The target is a response regulator from Caulobacteraceae, possibly just one domain of the protein. The binder is a nanobody, numbered sequentially along its chain rather than by an antibody scheme. All structures and changes in binding described here were calculated, not measured.

Target sequence: MDLCIDPQDYRPEMLQPATEGSLLQVLLVEDDDADAYLISEVLMRDPRVGVIRRARDGVEALEMIDEGRAPPHLAIIDLHMPRKNGFSLLLELSVRPISGCALAVLTSSVADADAIRSKLRGANYYLTKPVAMASLAVALSDLITDVIS

Starting nanobody: QVQLQESGGGLVQPGGSLRLSCAASGRTLGFAFMGWFRQAPGKGREFVASIITPVGDTDYTDSVKGRFTISRDNAKNTMYLQMNNLKPEDTATYYCARSLNILDPRDADRYKHWGQGTQVTVSS

The site spanned the target's strand around Tyr125 and Tyr126, the adjoining loop with Asn124, and two helices, one carrying Asp112 to Lys119 and the other Asp142 and Asp146.

The first design, Ile52→Leu in CDR2, outperformed the starting nanobody in silico. Ile52 had rested against target Lys119, which leucine only grazed. Elsewhere, binder Leu29 gained a backbone hydrogen bond to target Thr128 and contacts with Pro130 and Ser135, while binder Lys112 lost its hydrogen bond to Ser149. The benefit may therefore have come from a small resettling of the interface. This became the working design.

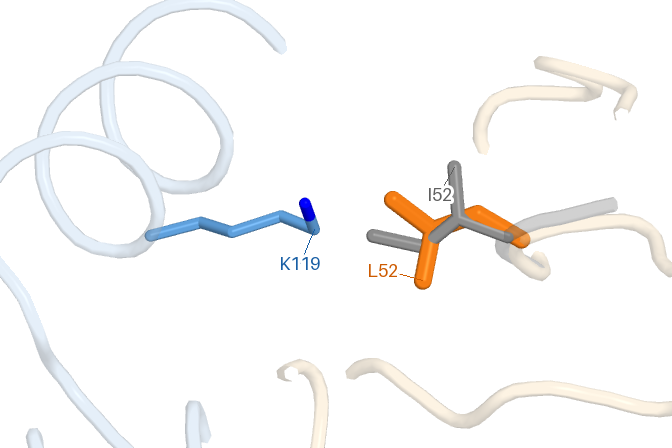
Ile52→Leu beside target Lys119, with the old side chain gray, the new one orange and target residues blue. The close-ups each come from a single predicted structure, whose polar contacts are dashed; the text goes by what most predictions agree on, which may be fewer bonds.

Leu52→Ile + Ile102→Lys was strongly disfavored by the calculation. Ile102, in CDR3, had lain against target Lys119, Asn124 and Tyr125, with a backbone hydrogen bond to Asn124. The variant could not be placed reliably. A positive charge beside Lys119 was a plausible cause, though the reversal at 52 came with it.

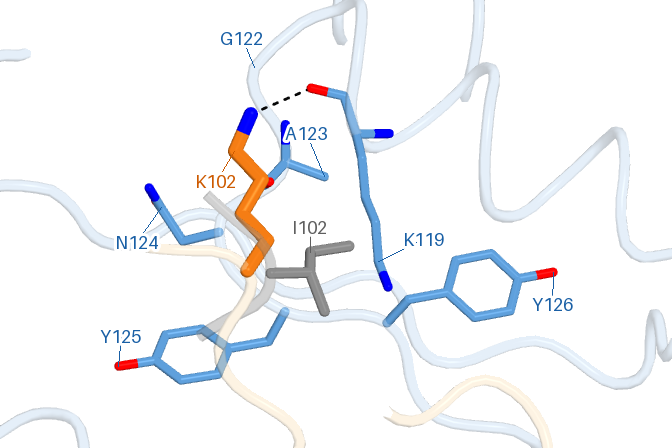
Ile102→Lys with target Lys119, Asn124, Tyr125 and Tyr126.

Asn101→Leu was expected to reduce affinity sharply. Asn101 had touched target Asn124 and Tyr125, and with leucine no dependable binding geometry emerged. This position may prefer a side chain with a polar tip.

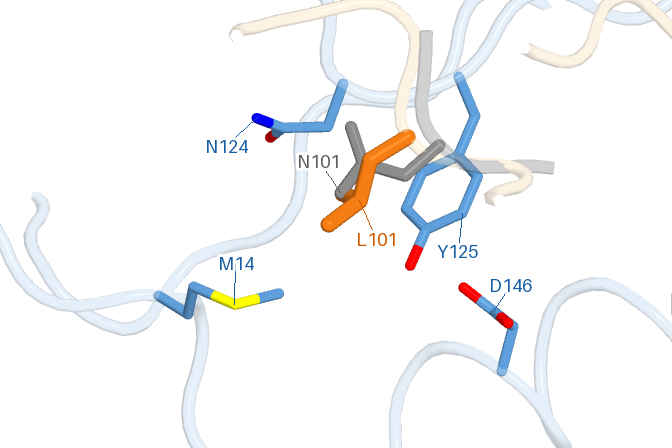
Asn101→Leu with target Met14, Asn124, Tyr125 and Asp146.

Phe31→Asp + Leu100→Val + Leu103→Met underperformed badly in silico. Phe31 had covered target Ala115 and Tyr126, Leu100 had reached Tyr125, Asp142 and Asp146, and Leu103 had lain along Lys119 to Asn124. The variant's placement was uncertain. Trading an aromatic ring for a carboxylate on a nonpolar patch seemed costly, but the three swaps could not be separated.

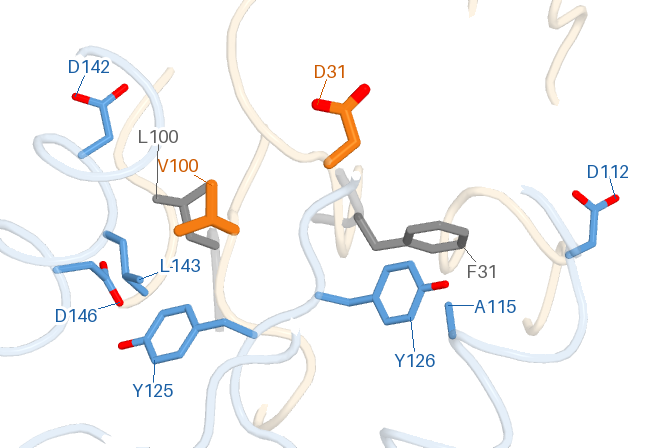
Leu100→Val and Phe31→Asp with target Ala115, Tyr125, Tyr126, Asp142 and Asp146.

The calculation heavily disfavored Ile102→Gln. Again no trustworthy complex replaced the one in which isoleucine met target Lys119, Asn124 and Tyr125. Since this swap was alone and uncharged, repulsion was not needed to spoil the position. It probably needs nonpolar bulk against the tyrosine and the lysine's hydrocarbon stem.

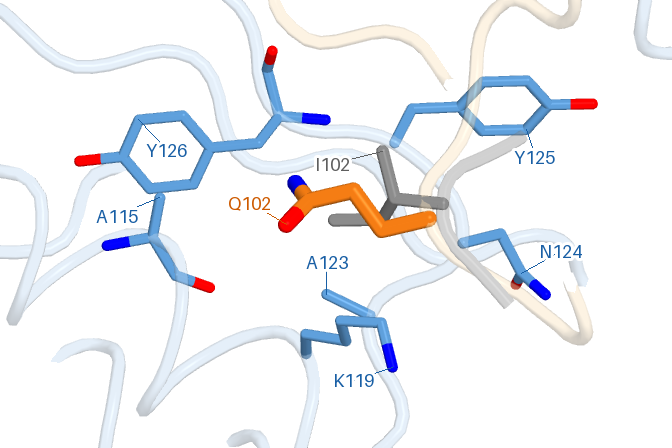
Ile102→Gln, laid onto the earlier design's pose, with target Lys119, Asn124, Tyr125 and Tyr126.

Gly30→Ser + Phe33→Asn, both in CDR1, was expected to enhance affinity. Serine, like glycine, only brushed the target strand near Tyr126. Asn33 gave up the phenylalanine's contact with Lys119, and binder Ile102 lost its contact with Tyr125. These changes did not explain the gain, but the ring at 33 was evidently dispensable. Both swaps joined the working design.

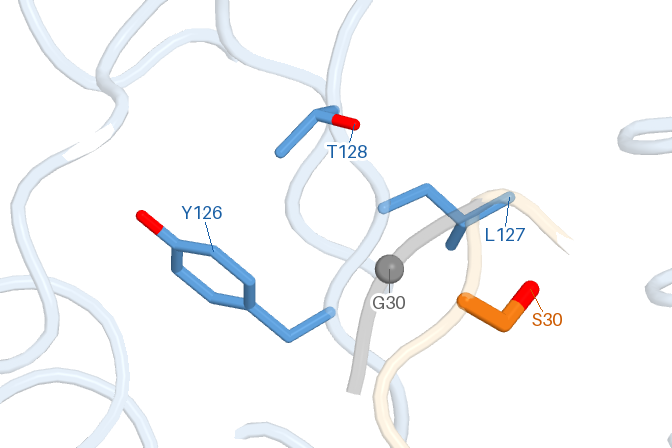
Gly30→Ser with target Tyr126, Leu127 and Thr128.

Val55→Asn + Ile102→Leu fell far behind the working design in silico. Val55 had touched target Asp112 and Ile116, whereas asparagine kept only Asp112. Leu102 retained the backbone bond and reached more of the strand, although binder Asn101 slipped off Asn124. Losing the hydrophobic pairing with Ile116 may have outweighed the added contacts, or leucine's shape may have fitted less well.

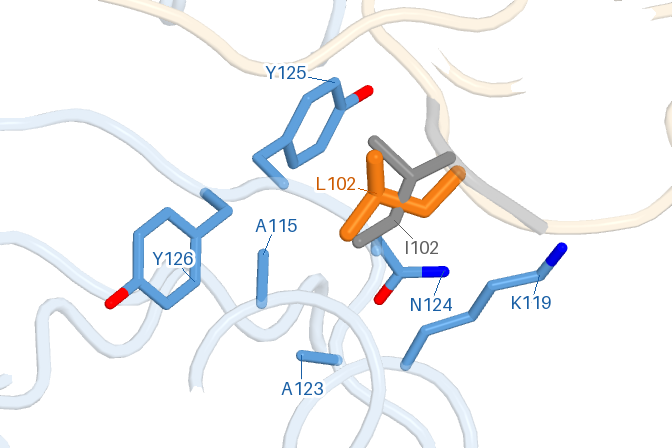
Ile102→Leu with target Lys119, Asn124, Tyr125 and Tyr126.

Asp109→Ser left predicted affinity essentially unchanged. Neither residue held a lasting contact with the target, so removing this CDR3 charge had little to act on. Binder Ile102 regained Tyr125 while Asn101 lost Asn124. The working design kept Asp109.

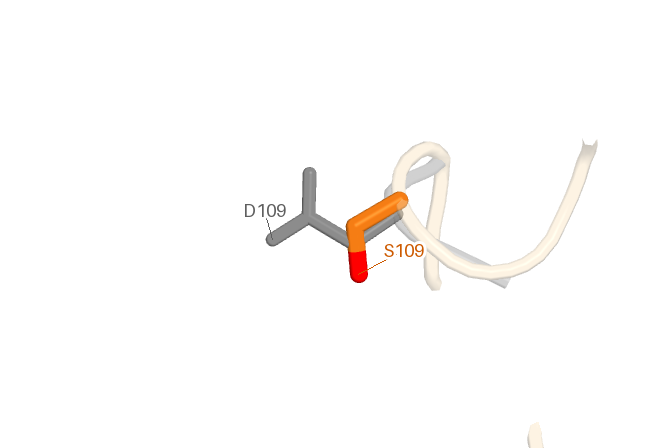
Asp109→Ser, with no target residue close enough to be drawn.

A large drop in affinity was predicted for Leu100→Ile + Asn101→Thr. Isoleucine kept target Tyr125 and Asp146 but lost Asp142, and position 101 moved from Asn124 to Tyr125. New contacts from binder Ile102 and a hydrogen bond from binder Arg110 to Tyr125 did not compensate. Both new residues branch next to the backbone, which might have strained this stretch of loop.

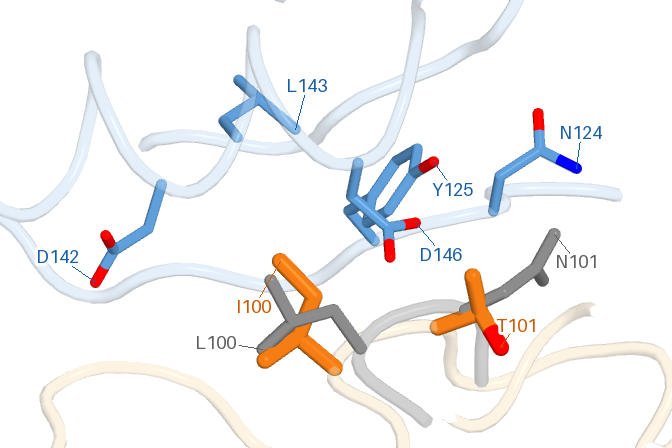
Leu100→Ile and Asn101→Thr with target Asn124, Tyr125, Asp142 and Asp146.

Leu103→Trp was disfavored by a wide margin in the calculation. Leucine had followed target Lys119, Gly122, Ala123 and Asn124. Tryptophan kept Lys119, reached Pro7 and hydrogen-bonded to the Ala123 backbone. Despite a few gains elsewhere, binder Leu29, Val55 and Leu100 each lost a contact, suggesting that the bulky ring disturbed the wider fit.

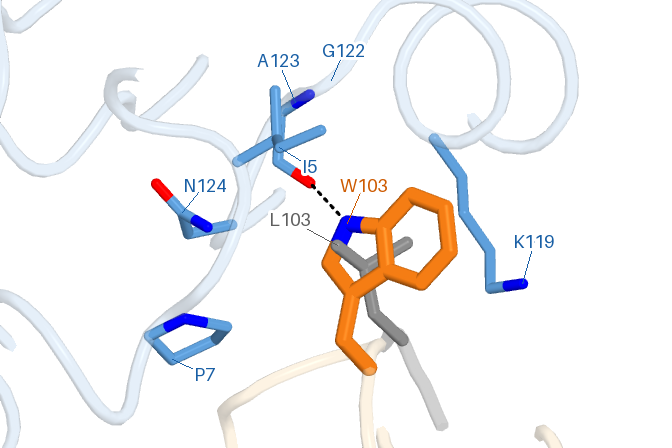
Leu103→Trp with target Pro7, Lys119, Gly122, Ala123 and Asn124.

Phe31→Thr + Asp57→Ser + Leu103→Phe also did far worse in silico. It removed the ring over target Ala115 and Tyr126, dropped an acid that had skimmed Ile116, and enlarged position 103. No convincing complex resulted. The changes at 31 and 103 both echoed earlier losses, so neither could be singled out.

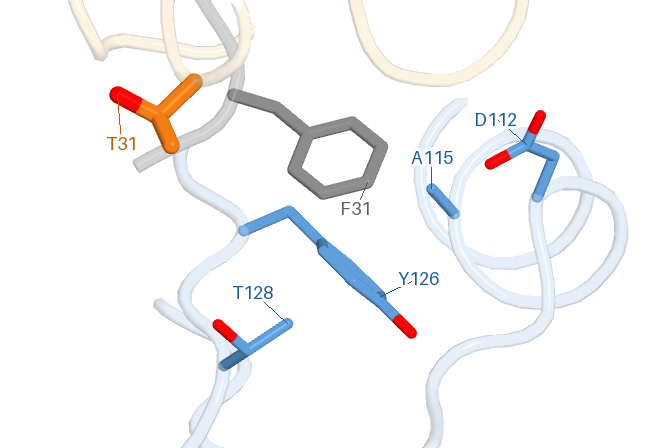
Phe31→Thr, laid onto the earlier design's pose, with target Asp112, Ala115, Tyr126 and Thr128.

Leu29→Ala + Asn101→Arg + Leu103→Asn was favored by the calculation. Arg101 lay against both target Asn124 and Tyr125, Asn103 exchanged leucine's broad contact for a hydrogen bond to Asn124, and binder Ile102 picked up Tyr125 and Tyr126. Meanwhile, Ala29 let go of the target and binder Phe31 lost its backbone bond to Tyr126. A better CDR3 fit apparently outweighed a looser CDR1. All three swaps entered the working design.

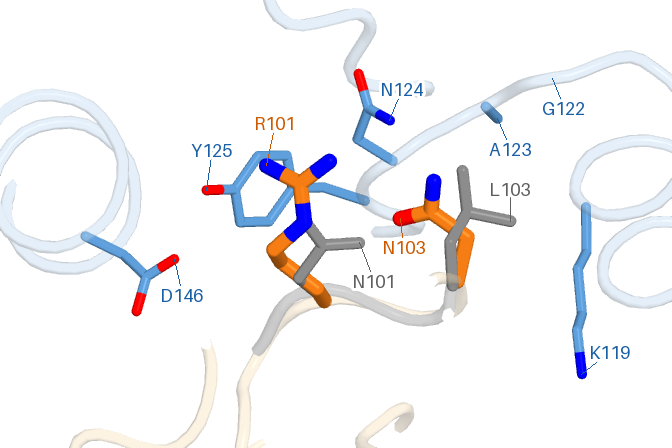
Leu103→Asn and Asn101→Arg with target Lys119, Asn124, Tyr125 and Asp146.

Arg101→Pro + Arg110→Tyr was expected to weaken binding greatly. Proline hardly reached target Asn124 and lost Tyr125, while Tyr110 lacked even the arginine's glancing contact with Asp146. The nanobody shifted, with Leu100 leaving Asp142 and Ile102 losing its snug fit against Asn124. Proline's rigid backbone, or the removal of two positive charges near an acidic helix, could have been responsible.

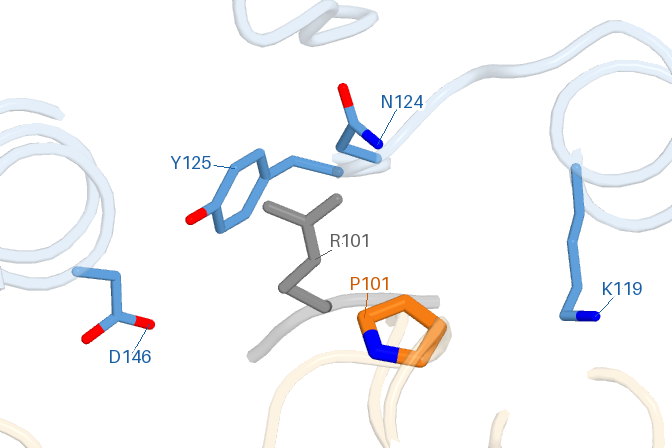
Arg101→Pro with target Lys119, Asn124, Tyr125 and Asp146.

The reversal Asn103→Leu underperformed in silico. Leucine recovered contacts with target Lys119, Gly122 and Ala123 but gave up the hydrogen bond to Asn124. This isolated one part of the earlier triple swap: in this background, a well-placed amide appeared to be worth more than broader nonpolar contact.

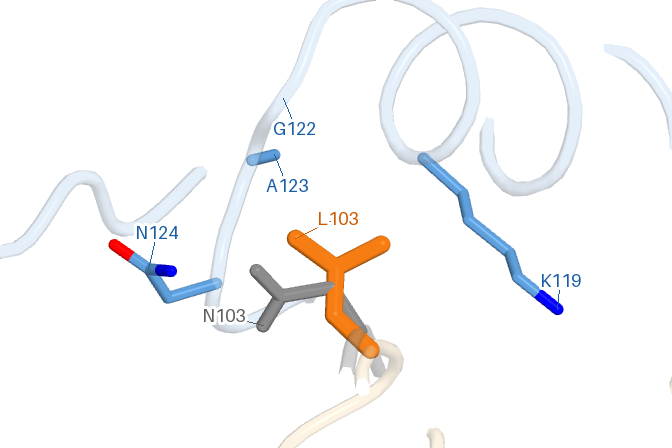
Asn103→Leu with target Lys119, Gly122, Ala123 and Asn124.

Pro54→Gly + Arg101→Asn came out strongly disfavored in the calculation. Position 54 stayed in marginal contact with target Asp112, but the shorter Asn101 only brushed Asn124, Tyr125 and Asp146. Binder Val55 lost Asp112, Asp57 lost a salt bridge to Lys119, and Ile102 lost Tyr126, despite new hydrogen bonds from Phe31 and Asn103. Both arginine's reach and proline's stiffening of CDR2 may have mattered.

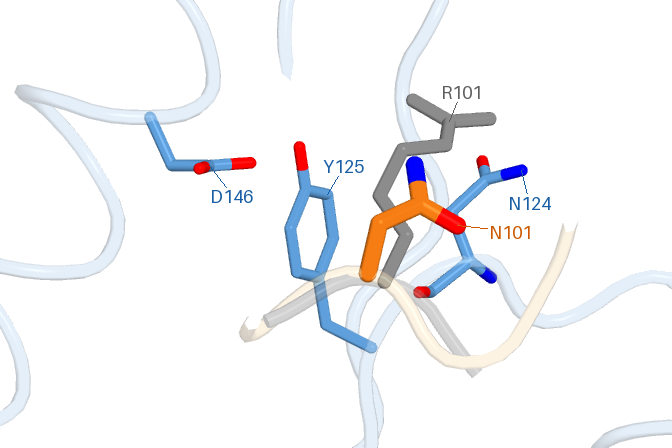
Arg101→Asn with target Asn124, Tyr125 and Asp146.

The best design overall carried Leu29→Ala + Gly30→Ser + Phe33→Asn + Ile52→Leu + Asn101→Arg + Leu103→Asn. It far outperformed the starting nanobody in silico, and its interface was modelled with confidence.

Final nanobody: QVQLQESGGGLVQPGGSLRLSCAASGRTASFANMGWFRQAPGKGREFVASILTPVGDTDYTDSVKGRFTISRDNAKNTMYLQMNNLKPEDTATYYCARSLRINDPRDADRYKHWGQGTQVTVSS

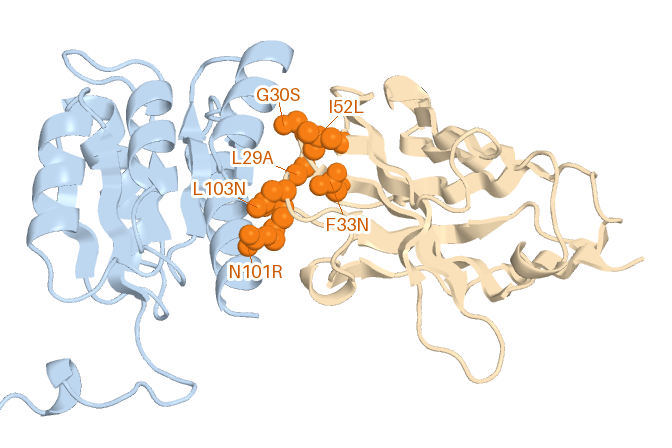
The whole final complex, with the target pale blue, the binder pale orange and side chains that differ from the start as orange spheres.

For this target, the predictions favored a CDR3 laid closely along Asn124 to Tyr126. At its center was binder Ile102, a nonpolar side chain between target Lys119 and the two tyrosines, with a backbone bond to Asn124. Around it they favored leucine at 100 against Tyr125 and the acidic helix, a long, polar-tipped arginine at 101, and a small hydrogen-bonding asparagine at 103.

Outside CDR3, the preferred design kept aromatic Phe31 over target Ala115 and Tyr126, and hydrophobic Val55 against Ile116, although neither was tested alone. Binder Arg27 and Asp57 added salt bridges to target Asp142 and Lys119. Large side chains at 29 and 33 were unnecessary, and the charge at 109 made little difference.

The predictions argued against polar or charged residues at 102, leucine at 101 and bulky aromatics at 103. From combined swaps only, they also discouraged removing the ring at 31, branching near the backbone at 100 and 101, and proline at 101. Extra contacts alone were a poor guide to what the calculation favored.